# Design review of a minibinder against a WbqC family protein

The target was a WbqC family protein from a Calditrichota bacterium.

Target sequence: MSTFAASPPHYLPGIDFFYKMSRAQQFVIADDLIYRDKGRVNRTLIKNASGMQWLTVPVRHRRSERQWIRDVRIDTSRHWGQKHRKTLEVNYRYSPYFEYYVDAFAKIYEREWRYLLDLDLALIGLIRKALAITVPLQRSSSLDLAEGASEKIIDLAGKIGAGRYLASPEDANFLDPSRFQEAGVGLVYSDFHPRPYRQQFGDFMPGLSIVDLLFNEGPEAKWILLESEKE

Starting binder sequence: SEEEQRARIRERAESLARPFEETEALFASGDRSLIGRIKRLLDHLQYYTERLAAMVPPDDLETQRALSELGAAIADLKARV

The predicted pose of the binder on its target:
Amino acid sequence: MSTFAASPPHYLPGIDFFYKMSRAQQFVIADDLIYRDKGRVNRTLIKNASGMQWLTVPVRHRRSERQWIRDVRIDTSRHWGQKHRKTLEVNYRYSPYFEYYVDAFAKIYEREWRYLLDLDLALIGLIRKALAITVPLQRSSSLDLAEGASEKIIDLAGKIGAGRYLASPEDANFLDPSRFQEAGVGLVYSDFHPRPYRQQFGDFMPGLSIVDLLFNEGPEAKWILLESEKE
Amino acid sequence: SEEEQRARIRERAESLARPFEETEALFASGDRSLIGRIKRLLDHLQYYTERLAAMVPPDDLETQRALSELGAAIADLKARV
């Protein structure tokens, strides 16, 4: 039975994002959802000496505006890329593997990015390569999907030939299990559980971007990711 | 399964060799500004070499030997840094 997962694109996503990706045979970037402020599409959490810090990509979006994620534009009047690179350097330069990855990230940040989705996908591509995650990716916007939370995912399953959906736990609020049962599509939930790993600035802090794991653990990051299941 | 777990431990142990070789190359470059980085990499490699050695089944002599040799190489380089 082929399992698929989906997520909106995230900027420098959390470990849970890549854990779910690693447990699927197909992964769908849901770029045909409405953009919401204060989510994870344009921002992520990293660690500094004082705790958690947001890195936020500035976007051209107003709260009253209904705008699809694939259409969100980066505010190119801001020098956000240089700022993000400097912030990562300041907080991670003493991490054992920062220098292993910094040049590859720099190449992405040096480009001019018009659309938020394109930036997110480039970074996801770099990171999944570093984690040896080879699951096929595709975009939901290419598939002309039905409306509705459960209905959209069930339609997606049919169009990509998958029999089981791997959901994030928080998606239980939107999904109707009886609809999945009726359609013959399995519904299971990610069992991701944060696994402590060595970090800068003191005690382990869960909920950070995957880059915290990658810069601190390097080649071991993929094993920590794969072992991050609930026991 | 036990077989899958053994294979995963072996693969993980084997994956430590390349980062160590790269750390050796940094030391061999003679660039003294890299000493702090080299020390942090060696501490990281030592930690995982010791953890994995404790996880390897006693009857996997090949993996036990590989980790023992790597641990000795790490200790030797740490003493020279």
């Amino acid at each position: 039975m082929s399992t698929f997962a989906a997520s909106p694109p995230h900027y420098l996503p959390g470990i849970d994002f890549f854990y779910k990706m690693s447990r699927a045979q197909q992964f769908v970037i849901a770029d045909d959802l409405i953009y919401r402020d204060k989510g994870r599409v344009n921002r992520t959490l990293i660690k500094n000496a004082s705790g958690m810090q947001w890195l936020t990509v500035p976007v051209r979006h107003r709260r009253s505006e209904r705008q699809w994620i694939r259409d969100v534009r980066i505010d190119t009047s801001r020098h956000w890329g240089q700022k993000h690179r400097k912030t990562l350097e300041v907080n991670y330069r003493y991490s054992p593997y920062f220098e292993y990855y910094v040049d590859a990230f720099a190449k992405i940040y040096e480009r001019e990015w018009r659309y938020l989705l394109d930036l997110d996908l480039a970074l996801i591509g770099l990171i999944r390569k570093a984690l040896a995650i080879t699951v096929p990716l595709q975009r939901s916007s290419s598939l002309d999907l039905a409306e509705g939370a459960s209905e959209k995912i069930i339609d997606l399953a049919g169009k990509i030939g998958a029999g089981r959906y791997l959901a994030s736990p928080e998606d239980a609020n939107f999904l109707d299990p009886s609809r999945f049962q009726e359609a013959g599509v399995g519904l299971v939930y990610s069992d991701f559980h944060p696994r402590p790993y060595r970090q800068q600035f003191g005690d382990f802090m869960p909920g950070l971007s995957i880059v915290d794991l990658l810069f601190n653990e390097g080649p071991e990051a993929k094993w920590i990711l794969l072992e991050s299941e609930k026991e | 399964s036990e077989e899958e777990q053994r294979a995963r431990i072996r693969e993980r142990a084997e994956s430590l060799a390349r980062p160590f070789e790269e750390t050796e190359a940094l030391f061999a470059s003679g660039d003294r500004s890299l000493i702090g980085r080299i020390k942090r990499l060696l501490d990281h490699l030592q930690y995982y070499t010791e953890r994995l050695a404790a996880m390897v089944p006693p009857d996997d002599l090949e993996t036990q030997r590989a980790l023992s040799e790597l641990g000795a190489a790490i200790a030797d380089l740490k003493a020279r840094v």

All structures and changes in binding described here were computed, and none was measured.

Candidate 1. R12A+L16R+R37E+D43L was applied to the starting binder. Binder Arg12 had formed salt bridges with target Glu220 and Glu227 and rested against Trp223, while binder Arg37 lay against target Glu99. Binder Leu16 and Asp43 only grazed target Glu220 and Arg198, respectively. The variant showed much poorer predicted binding and was dropped. No reliable complex emerged. Removing or reversing positive charges beside target glutamates was a plausible cause, though no single mutation could be blamed.

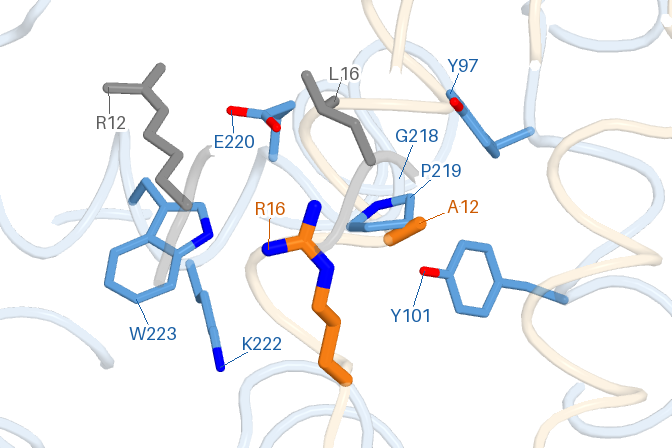
R12A and L16R, laid onto the earlier design's pose near target Pro219, Glu220 and Trp223, with old side chains gray, new ones orange and target residues blue. Here and below, any dashes link polar atoms that lie close in one sampled model; the description keeps to bonds found in a majority of the models.

Candidate 2. E11K+R37K+R40E+L41Q altered the binder's contacts from Glu11 to target Trp223, Arg37 to target Glu99, and Leu41 to target Pro96 and Tyr97. Binder Arg40 had lain against target Tyr94 and hydrogen-bonded to its backbone. The predicted outcome for engagement of the target was a large loss, with no dependable pose. Glutamate cannot donate arginine's hydrogen bond, and glutamine offers less nonpolar surface than leucine, so either may have contributed.

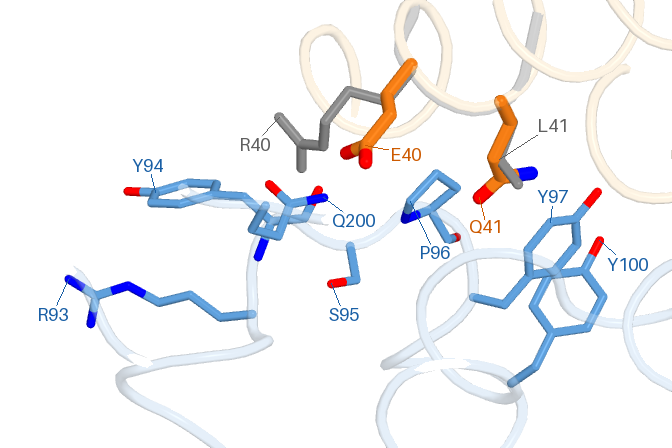
L41Q and R40E, laid onto the earlier design's pose near target Tyr94, Pro96 and Tyr97.

Candidate 3. The binder was changed by S15R+P19F+T23V+R40I. Its Ser15 had brushed target Glu220 and Trp223, Pro19 sat against target Pro219, Thr23 had no lasting contact, and Arg40 held target Tyr94. What followed for predicted binding was severe impairment, and the binder could not be placed with confidence. Losing the backbone hydrogen bond at binder position 40, or crowding from the larger residues at 15 and 19, could have been responsible.

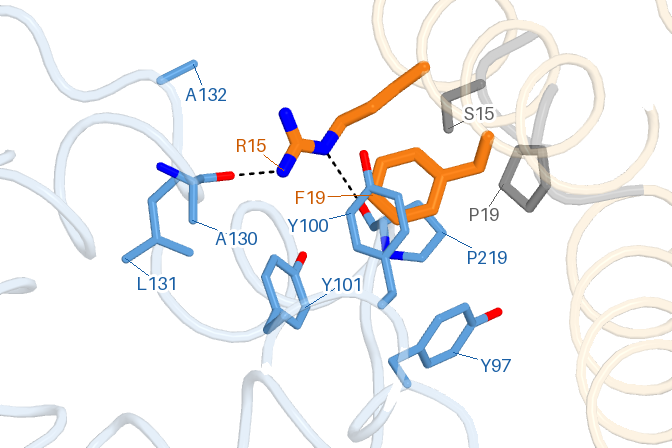
P19F and S15R, shown with target Tyr97, Tyr100 and Pro219.

Candidate 4. R8Y+R12A+E22D+R40M replaced binder Arg8, which leaned on target Trp223, and binder Glu22, which leaned on target Tyr100. It also removed Arg12, the partner of target Glu220 and Glu227, and Arg40, the partner of target Tyr94. Carrying these mutations, the binder was greatly impaired in predicted binding and had no trustworthy pose. The loss of polar anchors on both contacting helices was a possible explanation. The starting binder remained the best design so far.

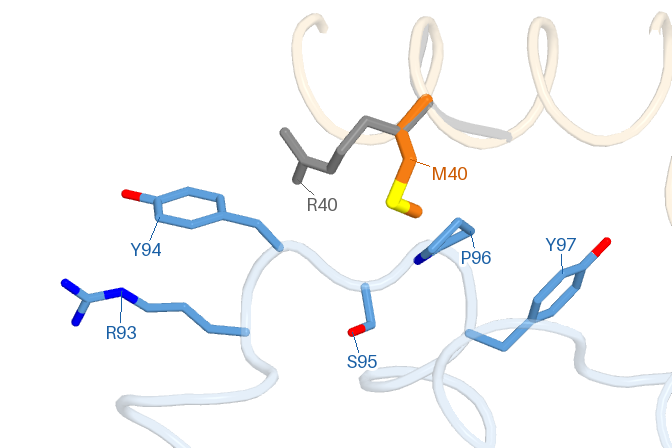
R40M, laid onto the earlier design's pose near target Arg93, Tyr94 and Pro96.

Candidate 5. P19V replaced the proline in the binder's first helix that sat against target Pro219. The variant's predicted affinity for the target increased, and it became the best design so far. Val19 kept that contact and also reached target Tyr97. Its compact, branched side chain probably filled this nonpolar patch better, and restoring the backbone NH that proline lacks may have steadied the helix.

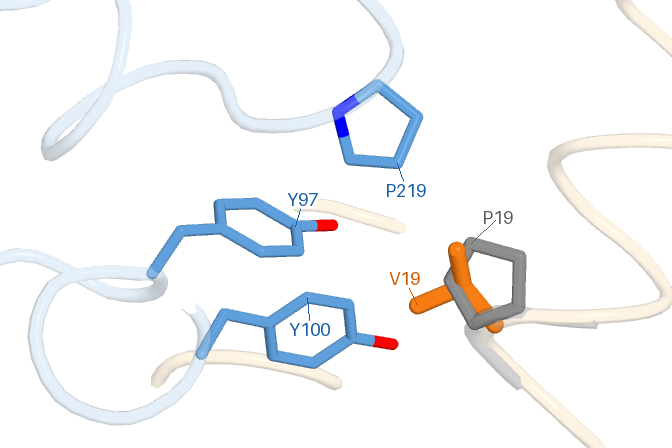
P19V, shown with target Tyr97, Tyr100 and Pro219.

Candidate 6. F27R exchanged a phenylalanine in the binder's first helix that had no lasting contact with the target. The mutation was likely a wash for predicted binding and was not kept. Arg27 found no steady partner either, which suggested that this position lay outside the interface.

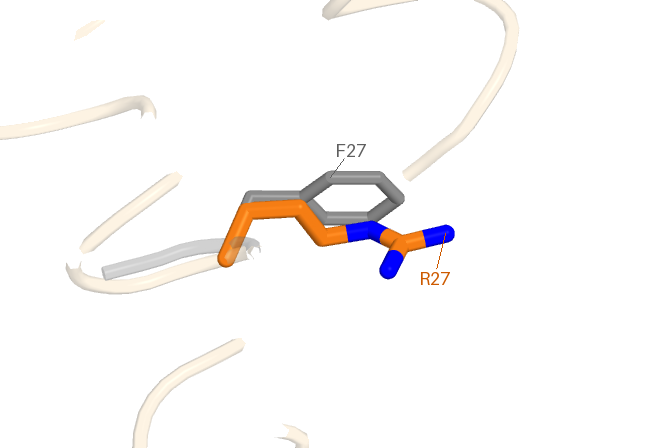
F27R, with no target residue close enough to be drawn.

Candidate 7. Y48Q replaced a tyrosine in the binder's second helix that hydrogen-bonded to target Glu217 and lay against both it and Glu220. The variant showed better predicted binding, and the best design so far now carried P19V+Y48Q. Gln48 retained the hydrogen bond and the Glu220 contact. Elsewhere, binder Leu16 settled against target Glu220, and binder Asp43 formed a salt bridge with target Arg198. A flexible polar side chain may have suited this acidic patch better than a rigid ring, letting the helices seat more closely.

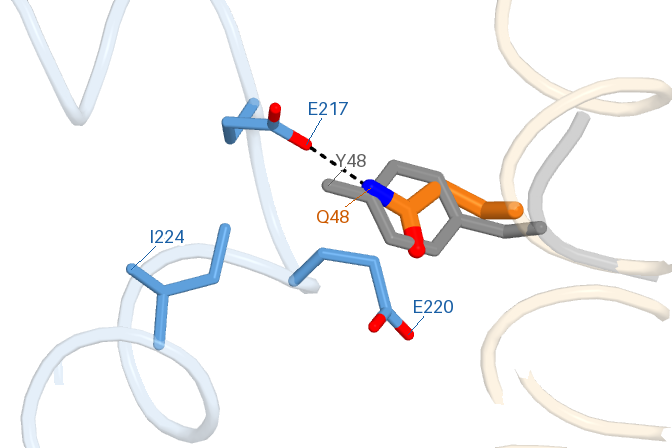
Y48Q, shown with target Glu217, Glu220 and Ile224.

Candidate 8. R8I+E11Y+D43I+Q48N changed binder Arg8 and Glu11, both against target Trp223, with Glu11 by now also paired with target Lys222. Binder Asp43 had paired with target Arg198, and Gln48 met target Glu217 and Glu220. The predicted outcome for target engagement was a loss, so the mutations were discarded. Binder Ile8, Tyr11 and Asn48 kept the Trp223, Glu217 and Glu220 contacts. However, the salt bridges to Lys222 and Arg198 disappeared, as did the binder's Leu16 contact. Nonpolar surface apparently failed to make up for the missing charge pairs.

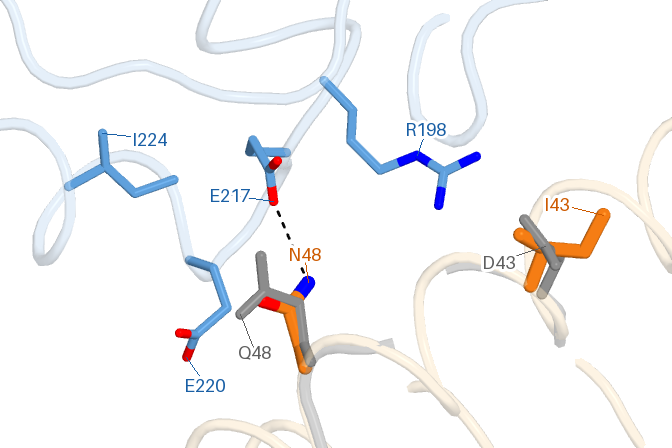
Q48N and D43I, shown with target Arg198, Glu217 and Glu220.

Candidate 9. The binder was changed by R8Q+H44Q+Q48A+I74V. Its His44 had lain against target Pro96, Tyr97 and Glu217, hydrogen-bonding to the latter two, and Gln48 also bonded to Glu217. Binder Arg8 touched target Trp223, while Ile74, in the third helix, had no steady target contact. What followed for predicted binding was a large impairment. Binder Gln8 stayed on Trp223 and Gln44 on Pro96 and Tyr97, but the hydrogen bonds from positions 44 and 48 vanished, along with that of Arg40. Binder Leu16 shifted toward target Pro219, and Val19 and Glu22 met target Tyr100. Losing the central polar network probably let the binder slip.

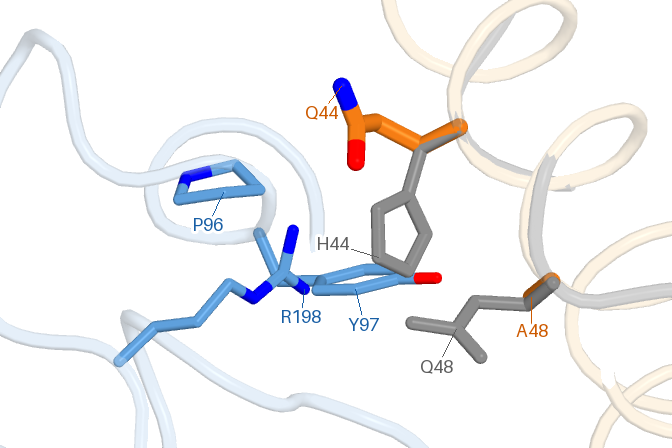
H44Q and Q48A, with the old binder laid onto the new pose near target Pro96, Tyr97 and Arg198.

Candidate 10. R8Q alone replaced the first-helix arginine resting on target Trp223. Carrying it, the binder was essentially unchanged in predicted binding relative to the best design so far, which stayed in place. Binder Gln8 made the same contact, suggesting that positive charge mattered little here and that R8Q was not the main fault in candidate 9.

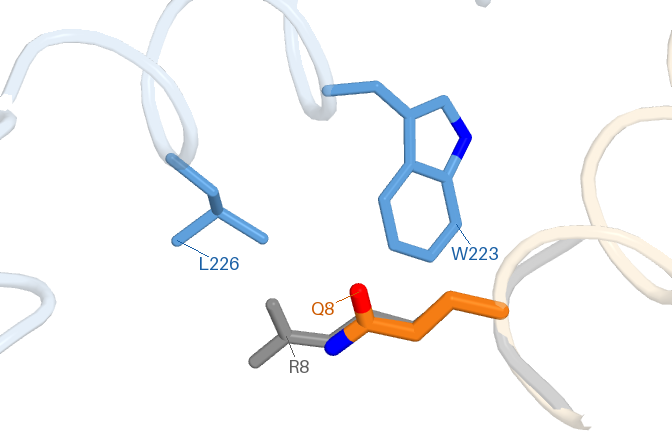
R8Q, shown with target Trp223 and Leu226.

Candidate 11. R40G removed the binder side chain that lay along target Tyr94 and hydrogen-bonded to its backbone. The variant's predicted affinity decreased, and it was set aside. Gly40 made only glancing contact with target Pro96. The lost grip on this target loop was the likely cause, although glycine may also have loosened the binder's second helix.

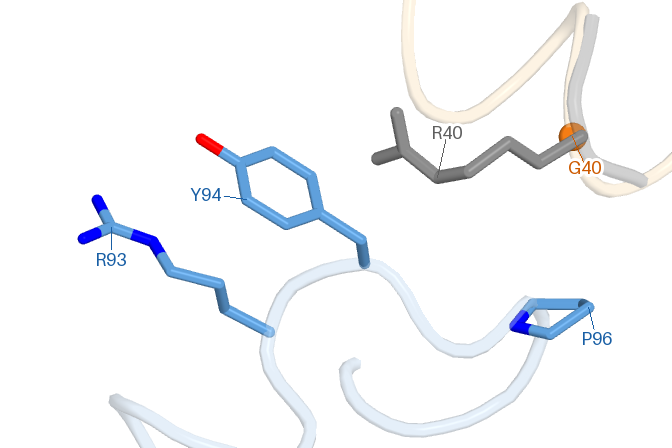
R40G, shown with target Arg93, Tyr94 and Pro96.

Candidate 12. R8Q+R12K+R37N+L41Q altered binder Arg8 at target Trp223, Arg12 at target Glu220, Glu227 and Trp223, Arg37 at target Glu99, and Leu41 at target Pro96 and Tyr97. The combination was likely a major setback for predicted binding, and it yielded no credible complex. Because R8Q alone had been neutral, suspicion fell on the other mutations. Keeping a positive charge at binder position 12 was not enough to preserve the pose in this company.

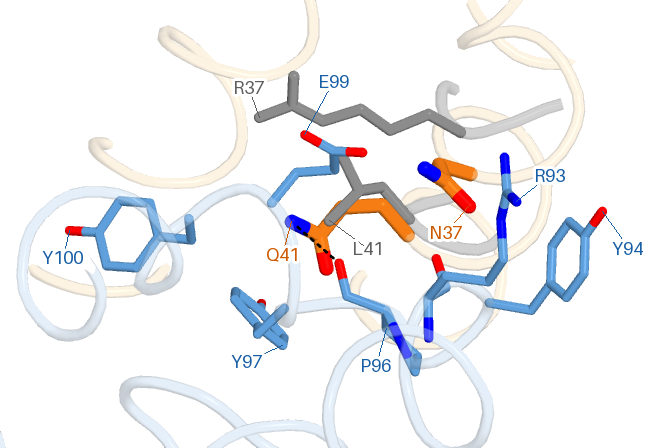
L41Q and R37N, shown with target Pro96, Tyr97 and Glu99.

Candidate 13. E11Y+L16H+V19G+R37Y replaced binder Glu11 at target Lys222 and Trp223, Leu16 at target Glu220, Val19 at target Tyr97 and Pro219, and Arg37 at target Glu99. The variant showed far poorer predicted binding. Binder Tyr11, His16 and Tyr37 still touched Trp223, Glu220 and Glu99, respectively, but the Lys222 salt bridge was gone and Gly19 made no stable contact. Binder His44 traded its hydrogen bond to target Tyr97 for one to the Asn216 backbone, while binder Gln48 gained bonds to Tyr97 and the Glu217 backbone. These rearrangements apparently did not offset the lost packing and charges.

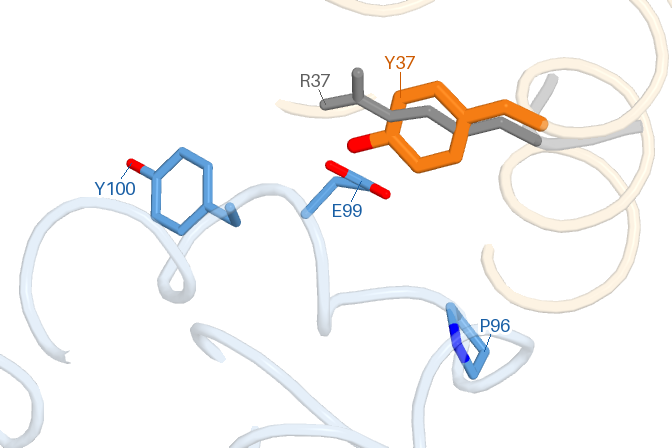
R37Y, shown with target Pro96, Glu99 and Tyr100.

Candidate 14. R37I replaced the arginine in the binder's second helix that lay against target Glu99. The predicted outcome for engagement of the target was a large loss, and no convincing pose remained. The modest original contact did not fully explain so large an effect. Attraction between a long, positive side chain and the glutamate may have helped orient the binder, but the poor result of candidate 2, which included lysine here, left it uncertain whether charge alone sufficed.

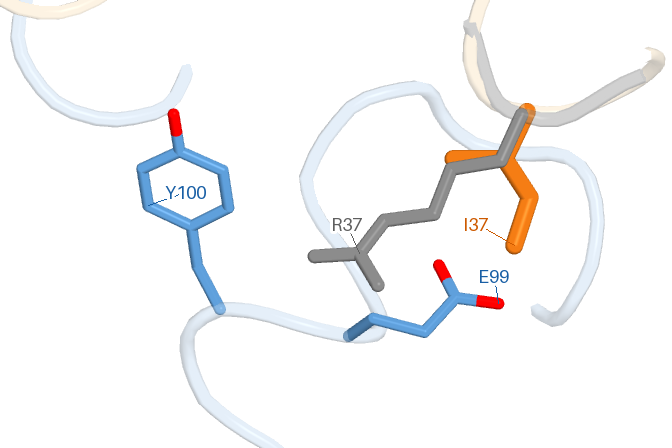
R37I, laid onto the earlier design's pose near target Glu99 and Tyr100.

Candidate 15. The binder was changed by R8Q+H44N+Q46E+Q48R. Its Arg8 had touched target Trp223, His44 met target Pro96 and bonded to Tyr97 and Glu217, Gln46 had no regular partner, and Gln48 engaged target Glu217 and Glu220. What followed for predicted binding was enhancement, and all four mutations joined the best design so far. Binder Gln8 stayed on Trp223, Asn44 preserved the histidine's hydrogen bonds, and Glu46 remained out of contact. Binder Arg48 formed a salt bridge with Glu217 and reached along Glu220 to target Ile224. Binder Arg40 gained contact with Pro96, while Asp43 lost its salt bridge to target Arg198. The new charge pair was an appealing explanation, but this candidate did not isolate it.

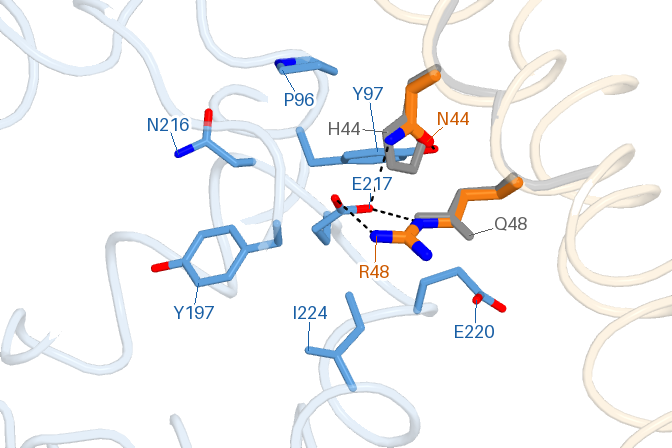
H44N and Q48R, shown with target Tyr97, Glu217, Glu220 and Ile224.

Candidate 16. R48K shortened the binder side chain that paired with target Glu217 and lay against Glu220 and Ile224. Carrying it, the binder was impaired in predicted binding, so arginine was retained. Lys48 kept the salt bridge and Glu220 contact and added a hydrogen bond to the Glu217 backbone, but it no longer reached Ile224. Binder Asn44 lost its bond to Glu217, and binder Arg40 its contact with target Pro96. Arginine's reach and broad, flat end group therefore seemed to matter beyond its charge.

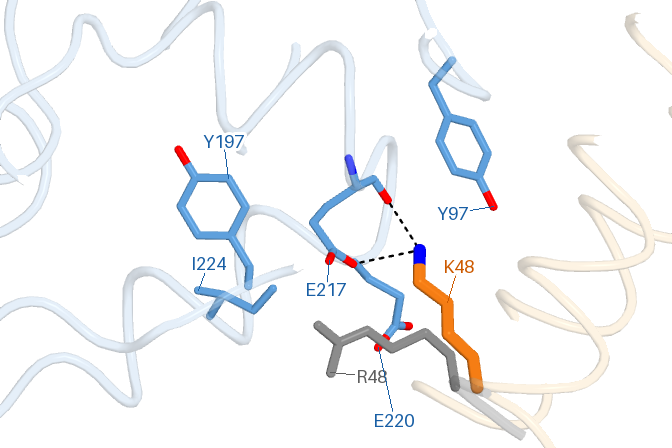
R48K, shown with target Tyr97, Glu217, Glu220 and Ile224.

Candidate 17. R12V replaced the binder arginine that bridged target Glu220 and Glu227 while resting on Trp223. The variant's predicted affinity decreased sharply, no reliable pose was found, and the mutation was rejected. Valine is short and uncharged, so it presumably could not span these glutamates or pair with them. This fitted the poor results of the earlier combinations containing alanine or lysine here, since even lysine has less reach and fewer hydrogen-bond donors than arginine.

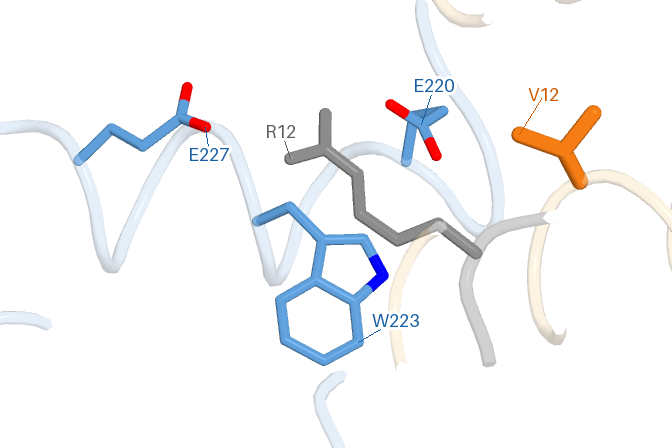
R12V, laid onto the earlier design's pose near target Glu220, Trp223 and Glu227.

The best design overall was candidate 15, which differed from the starting binder by R8Q+P19V+H44N+Q46E+Y48R. Its predicted binding was far better than that of the start, and its interface was modelled with confidence.

Final binder sequence: SEEEQRAQIRERAESLARVFEETEALFASGDRSLIGRIKRLLDNLEYRTERLAAMVPPDDLETQRALSELGAAIADLKARV

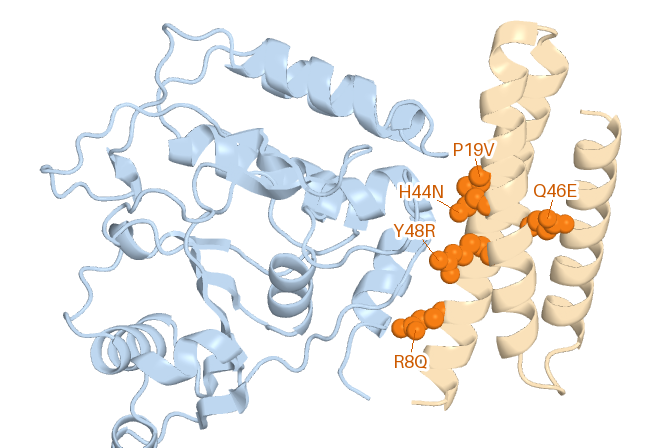
The whole final complex, with the target pale blue, the binder pale orange and the side chains that differ from the start as orange spheres.

The predictions favored a binder that met the target's glutamates with long, positive side chains. Binder Arg12 paired with target Glu220 and Glu227, Arg37 with target Glu99, and Arg48 with target Glu217 in the final model. Single mutations supported each of these arginines, as well as binder Arg40, which held the backbone of target Tyr94. Binder position 44 appeared to need a side chain that hydrogen-bonded to both target Tyr97 and Glu217, as histidine and asparagine did.

Around target Pro96, Tyr97 and Pro219, the predictions favored moderately sized nonpolar residues, with valine preferred to proline at binder position 19. Binder Leu41 packed here too, although it was never changed alone. Further support came from binder Glu11 at target Lys222, Leu16 at target Glu220, Glu22 at target Tyr100 and Tyr47 at target Arg198. Binder positions 8 and 27 tolerated the single mutations tried.

The clearest changes to avoid, by these predictions, were short, branched nonpolar residues at binder positions 12 and 37, glycine at 40, and tyrosine or lysine in place of arginine at 48. Every candidate that replaced Arg12, Arg37 or Arg40 had poorer predicted binding.